Scientist: The surface this binder covers is a patch of loops and short stretches of helix on a DUF4325 domain-containing protein from Treponema.

The target sequence is MRGYNIMETLKIAECGNGYQYQGPRFDDLGPDSGEEFRDEYLIPWLKNNNNASELCVDFEGTVLFTPSFLEESFGGAIRKGFEIVRKIQFKNIPPDVKQQLAKYINKAKKQ

The starting 79-residue minibinder is FEFEYESDDEDIEAEFEITEEPGYISIYIKVSRISSGLSRGNRFYIYNPDLSEEQEERIKENLRINIDEMIEEIDEEEQ

Here is the predicted structure of the unmutated complex.
């Protein structure tokens, strides 16, 4: 029986077409949107792993980082009530992007 | 990396600042509606600066979409 030190990782490159080129905020504005990633991949993953001791989102493979995608994905999940987003660890992103993403997460509030 | 945006809307002004770092490119884009004076500024990051021409075209397409999104945000604030 395996131990229960559970770290779950969401690799964005394995989600849909991989979101290598992050798109706009909303799905109706264009492909690869933050709204799409949030609703189709991020939130279901959070629901399926609500008892994990550590959560990680891995950006390996990402070529273009956009503020709109990042804020709607993670800030948007918090606005939909998923406070656990504040505990996600992020891997394979530029330091300045990581800082900006932390600001989006810190500012977002449940609506 | 070179990026140009030209709008058919003469009331829109865009400014760009490109910063190249080892391993990534940072591009700041500020868009303003001249008549209202409202603006939005966003910084985009491009990982792996040894891009193919196809990758550059994909990035530019997404940047144009994001600029259009910024313009829509300006126009919603104006209302």
């Amino acid at each position: 029986m395996r131990g229960y030190n559970i770290m779950e990782t969401l690799k964005i490159a394995e989600c849909g077409n991989g979101y290598q080129y992050q798109g706009p905020r909303f799905d109706d504005l264009g492909p690869d949107s933050g709204e799409e990633f949030r609703d189709e991949y991020l939130i279901p993953w959070l629901k399926n792993n609500n008892n994990a001791s550590e959560l990680c989102v891995d950006f390996e493979g990402t070529v273009l980082f956009t503020p709109s995608f990042l804020e709607e994905s993670f800030g948007g999940a918090i606005r939909k009530g998923f406070e656990i987003v504040r505990k996600i660890q992020f891997k394979n992103i530029p330091p300045d992007v990581k800082q900006q993403l932390a600001k989006y997460i810190n500012k977002a509030k449940k609506q | 990396f070179e990026f140009e945006y030209e709008s058919d809307d003469e009331d829109i002004e865009a400014e760009f600042e490109i910063t190249e770092e080892p391993g990534y490119i940072s591009i700041y884009i500020k868009v303003s509606r001249i008549s209202s004076g409202l603006s939005r500024g966003n910084r985009f990051y491009i990982y792996n600066p040894d891009l193919s021409e196809e990758q550059e075209e994909r990035i530019k397409e997404n940047l144009r979409i994001n600029i259009d999104e910024m313009i829509e945000e300006i126009d919603e604030e104006e209302q």

How do they meet?

Colleague: The binder's third strand pairs with the backbone of target Val63 and Phe65, while its helix lies along the target's stretch from Tyr21 to Leu29. All structures and binding effects here are computed, not measured. Replaced residues always belong to the binder, and the residues they touch to the target.

Scientist: What comes of isoleucine in place of both Arg43 and Phe44, with glutamine in place of Glu69?

Colleague: Arg43 grazes Pro67, and Phe44 rests on Thr66 and Pro67. Glu69 lies against Pro24, Arg25 and Leu29, hydrogen-bonding to Ser68 and the Arg25 backbone. Predicted affinity is much lower. Glutamine keeps both hydrogen bonds, while binder Ile44 shifts to Leu64. Losing the charge near Arg25, or the aromatic packing, may be responsible.

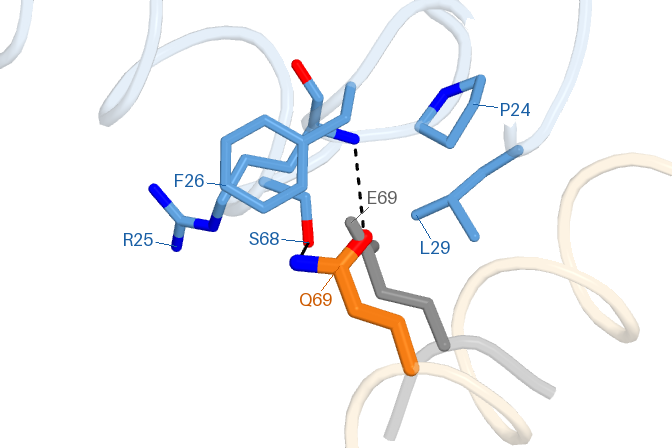
Glutamine (orange) in place of Glu69 (gray), with target Arg25, Leu29 and Ser68 in blue. In every panel, a dashed line is a polar contact in that particular model; a bond that most other predictions lack is treated as absent in the text.

Scientist: And glutamine in place of Tyr24, with aspartate in place of both Tyr45 and Glu69?

Colleague: Tyr24 brushes Asp96; Tyr45 covers Phe65, Asp96 and Val97. Computed binding goes down. Binder Gln24 hydrogen-bonds to Asp96, but Asp45 puts a like charge beside it, and the shorter Asp69 retains only Leu29. Repulsion and lost hydrogen bonds plausibly both contribute.

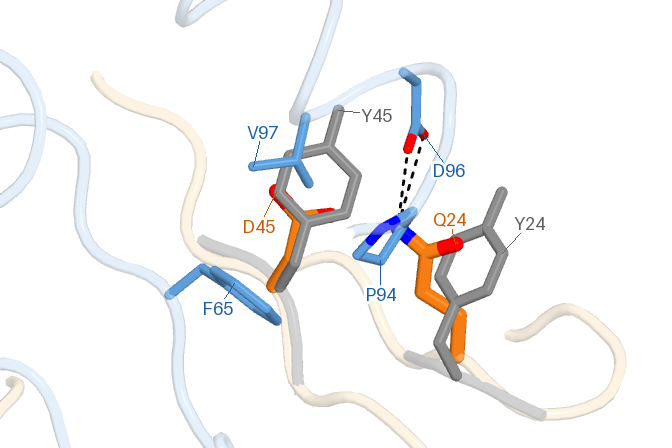
Aspartate in place of Tyr45 and glutamine in place of Tyr24, near target Phe65 and Asp96.

Scientist: What about tyrosine in place of Phe44, leucine in place of Glu69 and methionine in place of Glu73?

Colleague: Both glutamates contact Arg25, Glu73 through a salt bridge. The combination is predicted to be very damaging. Tyrosine preserves the ring's contacts, but leucine touches only Leu29 and methionine has no stable partner, suggesting that this site needs polar groups.

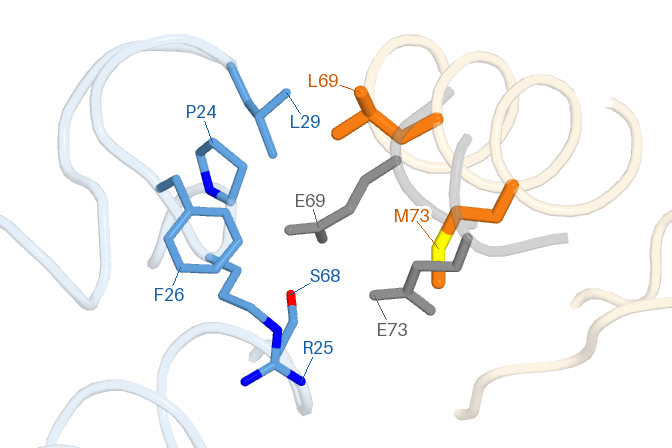
Leucine in place of Glu69 and methionine in place of Glu73, with target Arg25 and Leu29.

Scientist: Suppose tyrosine in place of Phe44 comes with asparagine in place of Gln55 and glutamine in place of Glu69?

Colleague: Gln55 only skims Tyr21 and Val63. Computed binding goes down sharply. Asparagine hydrogen-bonds to Tyr21, but binder Glu73 loses its salt bridge. Weaker attraction to target Arg25 is again a suspect.

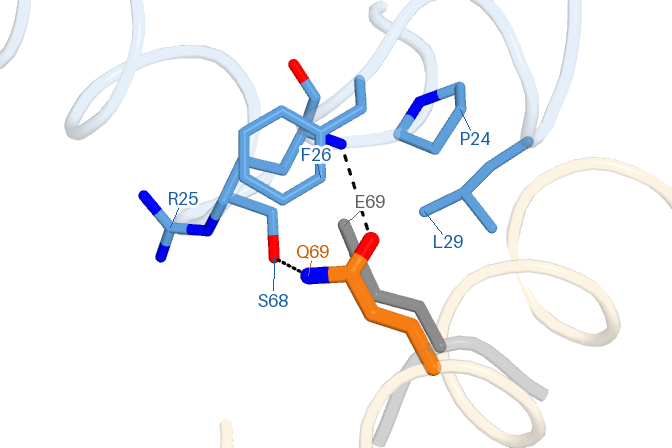
Glutamine in place of Glu69, beside target Arg25 and Ser68.

Scientist: How about asparagine in place of Gln55, leucine in place of Ile59 and valine in place of Leu63?

Colleague: Ile59 spans Tyr21, Val63 and Leu64, the last of which Leu63 just reaches. Predicted affinity is lower. New hydrogen bonds appear, but binder Leu59 misses target Val63. Altered packing, or valine's poor fit to helices, may outweigh the gains.

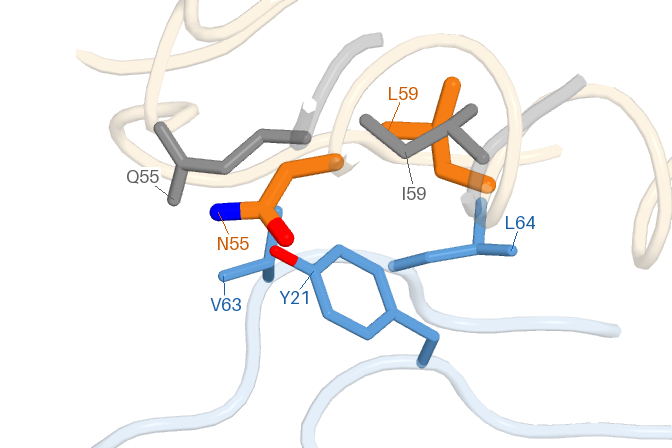
Leucine in place of Ile59 and asparagine in place of Gln55, with target Tyr21, Val63 and Leu64.

Scientist: What follows from threonine in place of Glu21, methionine in place of Arg58 and arginine in place of Glu72?

Colleague: Glu21 has no lasting contact, Arg58 leans on Tyr21, and Glu72 grazes Leu29. Predicted affinity is higher, and all three replacements enter the running best. Methionine stays on Tyr21, while arginine lies against Leu29 and forms a salt bridge with Asp28. That charge match probably helps, though it is not isolated, and binder Asn62 loses its two hydrogen bonds to the target backbone.

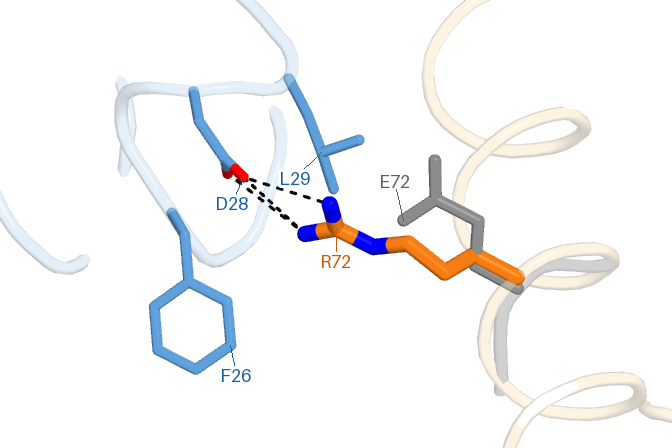
Arginine in place of Glu72, beside target Asp28 and Leu29.

Scientist: On that design, what about proline in place of Arg43, leucine in place of Phe44 and lysine in place of Glu69?

Colleague: The first two originals sit by Pro67, and Glu69 by Arg25. Computed binding goes down steeply, with no reliable arrangement of the complex. Proline may disrupt the strand, and lysine may repel Arg25.

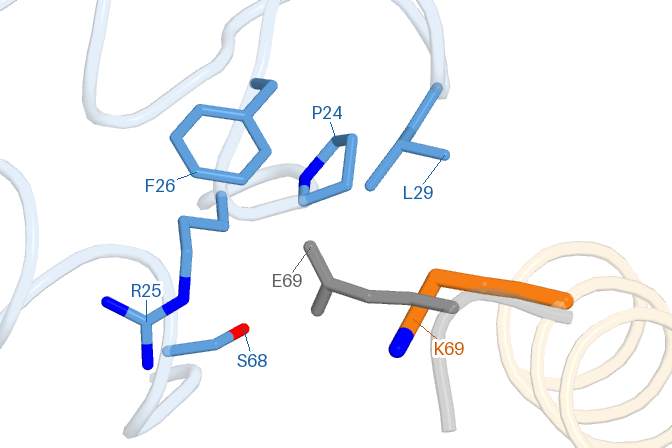
Lysine in place of Glu69, with target Arg25, Leu29 and Ser68.

Scientist: And phenylalanine in place of Tyr45, leucine in place of Ile65 and aspartate in place of Glu69?

Colleague: Tyr45 covers Phe65, Asp96 and Val97; Ile65 and Glu69 share Pro24 and Leu29. This round is predicted to be damaging. Phenylalanine and aspartate keep their predecessors' contacts here, but leucine loses Leu29, which offers only a partial explanation.

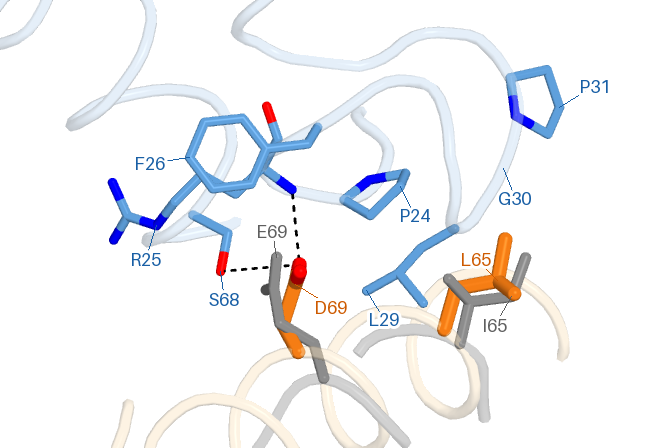
Aspartate in place of Glu69 and leucine in place of Ile65, near target Pro24, Arg25 and Leu29.

Scientist: What of methionine in place of both Tyr45 and Ile65, with threonine in place of Glu69?

Colleague: The same contacts are at stake. Predicted affinity is far lower. Binder Met45 loses Asp96, Met65 moves to Gly30 and Pro31, and Thr69 retains only Leu29. The missing hydrogen bonds at position 69 likely contribute.

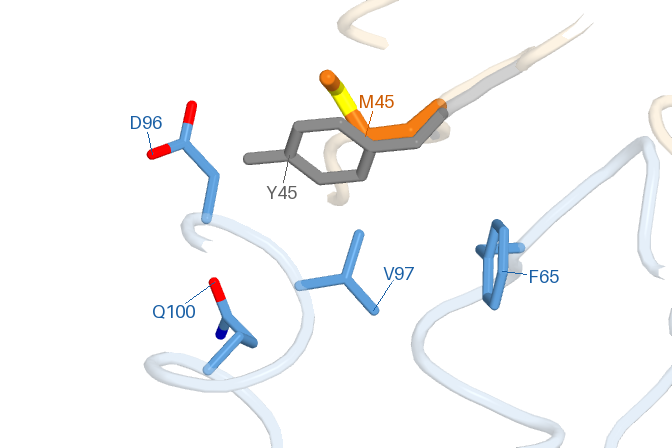
Methionine in place of Tyr45, with target Phe65, Asp96 and Val97.

Scientist: How do tyrosine in place of Phe44, phenylalanine in place of Tyr45 and isoleucine in place of Leu63 fare?

Colleague: The original rings cover target Phe65 through Pro67, and Leu63 brushes Leu64. Computed binding goes down a long way. Both rings keep their partners and isoleucine settles against Leu64, so the contacts do not explain a drop this large.

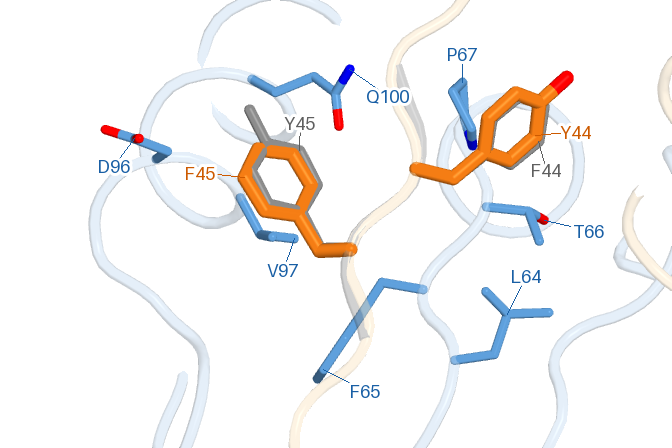
Phenylalanine in place of Tyr45 and tyrosine in place of Phe44, with target Phe65, Thr66 and Pro67.

Scientist: And methionine in place of Ile46, valine in place of Ile59 and phenylalanine in place of Ile65?

Colleague: Ile46 skims Val63 and Leu64, Ile59 presses on both, and Ile65 meets Pro24 and Leu29. The set is predicted to be tolerated, leaving the running best unchanged. Valine gives up target Val63, while phenylalanine trades Leu29 for Gly30 and Pro31, so gains and losses may cancel.

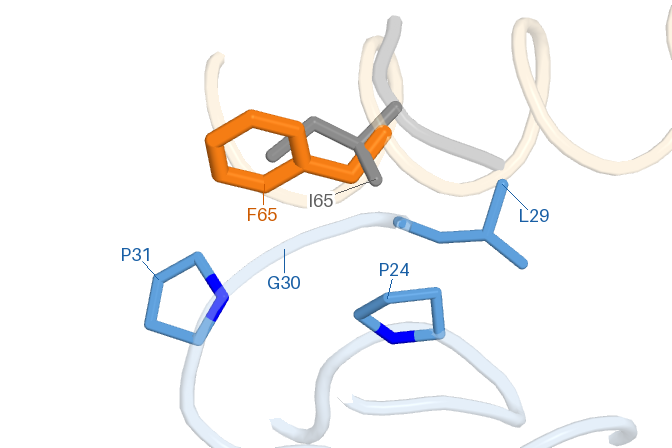
Phenylalanine in place of Ile65, near target Pro24, Gly30 and Pro31.

Scientist: What about arginine in place of Tyr47, glutamate in place of Gln55 and threonine in place of Asn62?

Colleague: Tyr47 pairs backbones with Val63, Gln55 grazes Tyr21 and Val63, and Asn62 rests on Leu64. Predicted affinity is about the same, so nothing carries forward. Arginine preserves the pairing and adds hydrogen bonds to the backbone of target Phe59, Thr62 and Asn92. The cost of stripping water from its charge may offset them.

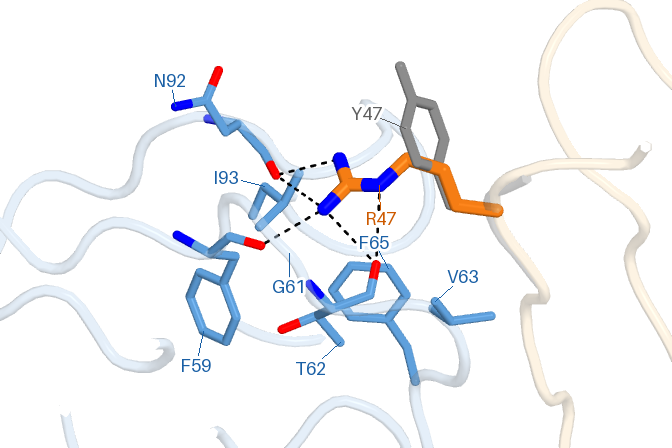
Arginine in place of Tyr47, among target Phe59, Thr62, Val63 and Asn92.

Scientist: Suppose it is methionine in place of Ile46, phenylalanine in place of Gln55 and histidine in place of Met58?

Colleague: Ile46 and Gln55 lightly touch Val63, and Met58 lies on Tyr21. Computed binding goes down markedly. Both new rings contact Tyr21 and perhaps crowd it. They are likelier causes than binder Met46, which also appears in a tolerated set.

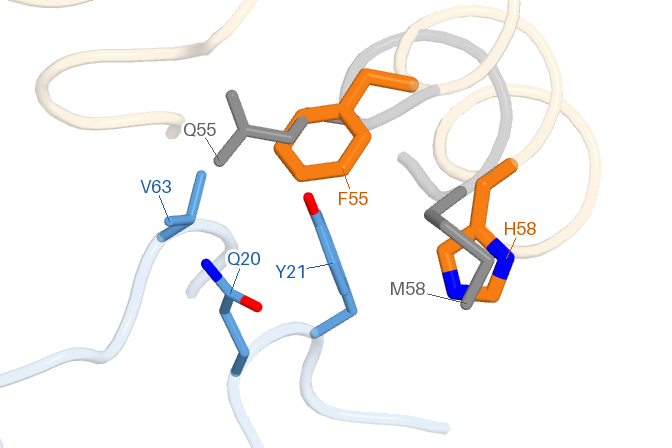
Phenylalanine in place of Gln55 and histidine in place of Met58, beside target Tyr21.

Scientist: And asparagine in place of Tyr24, phenylalanine in place of Met58 and tryptophan in place of Asn62?

Colleague: In the running best, Tyr24 touches Pro94 and hydrogen-bonds to Asp96, Met58 meets Tyr21, and Asn62 meets Leu64. These replacements are predicted to be strongly damaging. Asparagine loses that bond, and both rings lie against Tyr21 while other helix contacts disappear. Their bulk may unsettle the helix's fit.

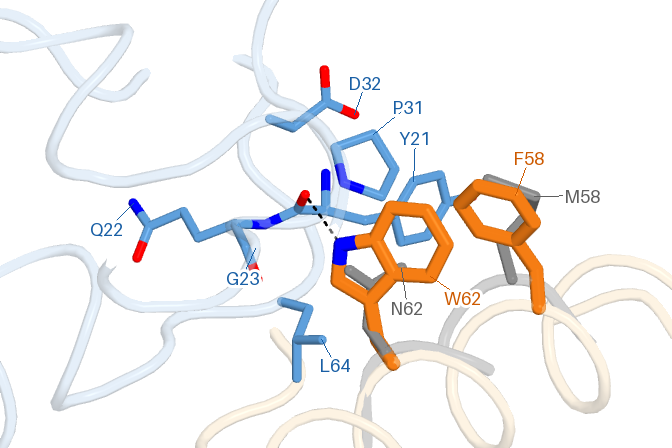
Tryptophan in place of Asn62 and phenylalanine in place of Met58, with target Tyr21, Pro31 and Leu64.

Scientist: What happens with tyrosine in place of Phe44 and phenylalanine in place of both Tyr47 and Leu63?

Colleague: The originals contact target Val63, Leu64, Thr66 and Pro67. Computed binding holds roughly level, and the running best stands. Binder Phe47 keeps the backbone pairing and adds Phe65 and Pro94, while Phe63 meets Leu64, perhaps balancing losses elsewhere. Tyrosine at 44 therefore seems acceptable in at least this company.

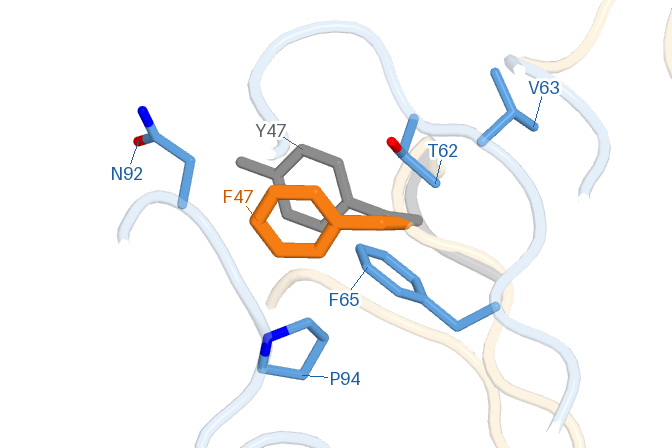
Phenylalanine in place of Tyr47, near target Val63, Phe65 and Pro94.

Scientist: How about tryptophan in place of Tyr45, proline in place of Ile46 and phenylalanine in place of Ile65?

Colleague: Tyr45 pairs with Phe65, Ile46 skims Val63 and Leu64, and Ile65 meets Pro24 and Leu29. Predicted affinity is much lower. Tryptophan keeps the pairing but exchanges Asp96 for Pro67 and Gln100. Its bulk or proline's strain on the strand could be responsible, since the phenylalanine also occurs in a tolerated set.

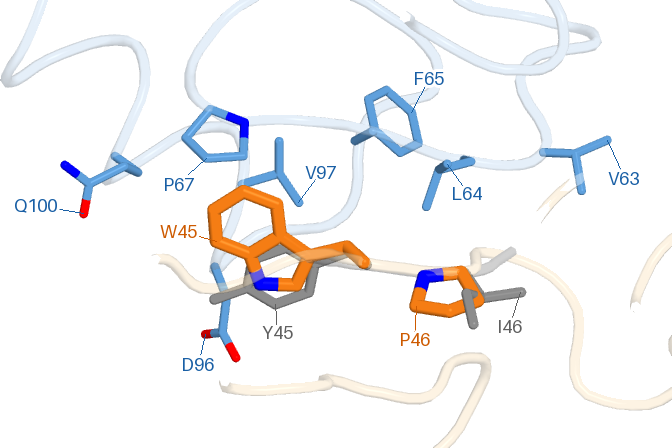
Tryptophan in place of Tyr45 and proline in place of Ile46, with target Leu64, Phe65 and Gln100.

Scientist: And asparagine in place of Leu63, leucine in place of Glu69 and glutamate in place of Arg72?

Colleague: Leu63 brushes Leu64, Glu69 bonds to Arg25 and Ser68, and Arg72 bridges to Asp28. The round is predicted to be severely damaging. No trustworthy placement of the binder emerges, plausibly because both polar anchors are removed.

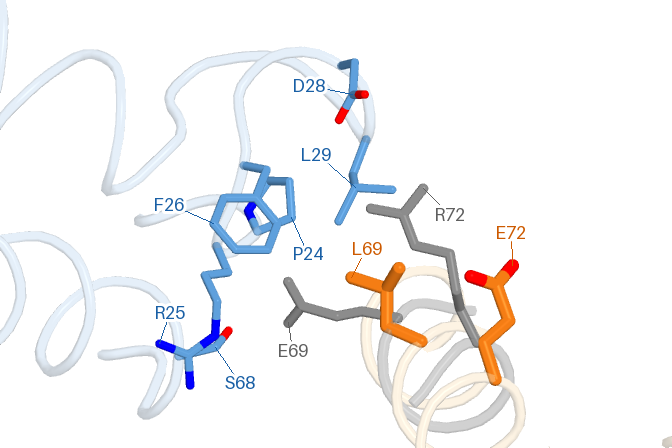
Leucine in place of Glu69 and glutamate in place of Arg72, with target Arg25, Asp28 and Ser68.

Scientist: What about phenylalanine in place of Glu10, valine in place of Ile12 and serine in place of Asn62?

Colleague: Only Asn62 has a steady partner, Leu64. Computed binding goes up, and all three join the running best. Serine hydrogen-bonds to the Gln22 backbone; binder Ile46 and Leu63 close on Leu64, and Thr21 reaches Pro95. The smaller side chain may allow a snugger fit, though positions 10 and 12, still without steady contacts, could act through the fold.

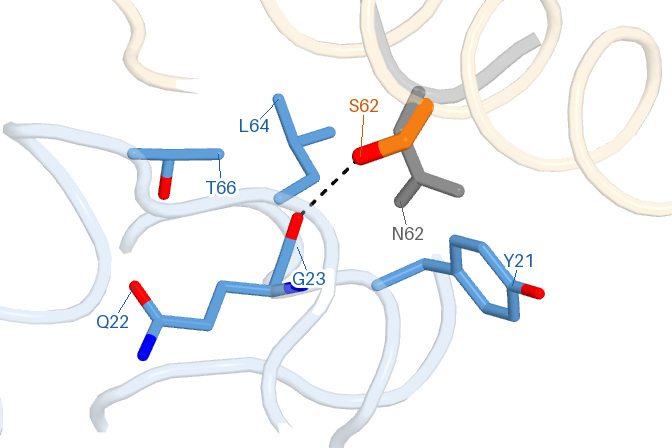
Serine in place of Asn62, near target Gln22 and Leu64.

Scientist: And aspartate in place of Glu20, asparagine in place of Ile65 and isoleucine in place of Glu76?

Colleague: Neither glutamate holds the target, while Ile65 now touches Pro24, Leu29 and Gly30. Predicted affinity is essentially unchanged, so the running best stays. Asparagine keeps only Pro24, suggesting that position 65 is fairly permissive.

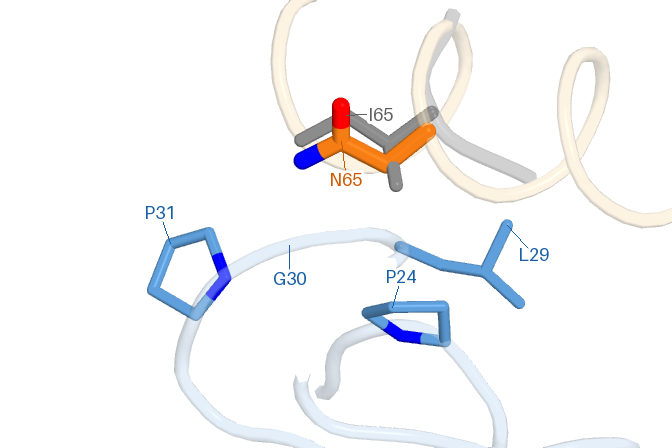
Asparagine in place of Ile65, with target Pro24, Leu29 and Gly30.

Scientist: Which design is best overall?

Colleague: The one carrying Phe10, Val12, Thr21, Met58, Ser62 and Arg72, whose predicted affinity is much higher than the starting design's.

Its sequence is FEFEYESDDFDVEAEFEITETPGYISIYIKVSRISSGLSRGNRFYIYNPDLSEEQEEMIKESLRINIDEMIREIDEEEQ

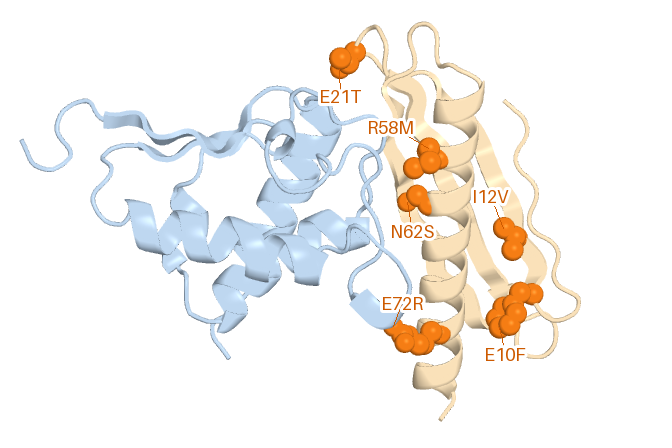
The whole final complex, with the target pale blue, the binder pale orange and side chains that differ from the start as orange spheres.

Scientist: So what does this target want from a binder?

Colleague: The predictions favor a strand paired with target Phe65 and Val63 through binder positions 45 and 47, with an aromatic ring at 44 and tyrosine at 45. The side chain at 47 can vary. On the helix, they favor glutamate at 69 facing target Arg25 and Ser68, since every round replacing it lowers computed binding. They also favor arginine at 72 opposite target Asp28, methionine and isoleucine at 58 and 59 against target Tyr21, and a small polar residue at 62.

They argue against proline in the pairing strand, an acid at 45 beside target Asp96, and rings at 58 beside target Tyr21. Because the replacements come in groups, each of these preferences remains an inference.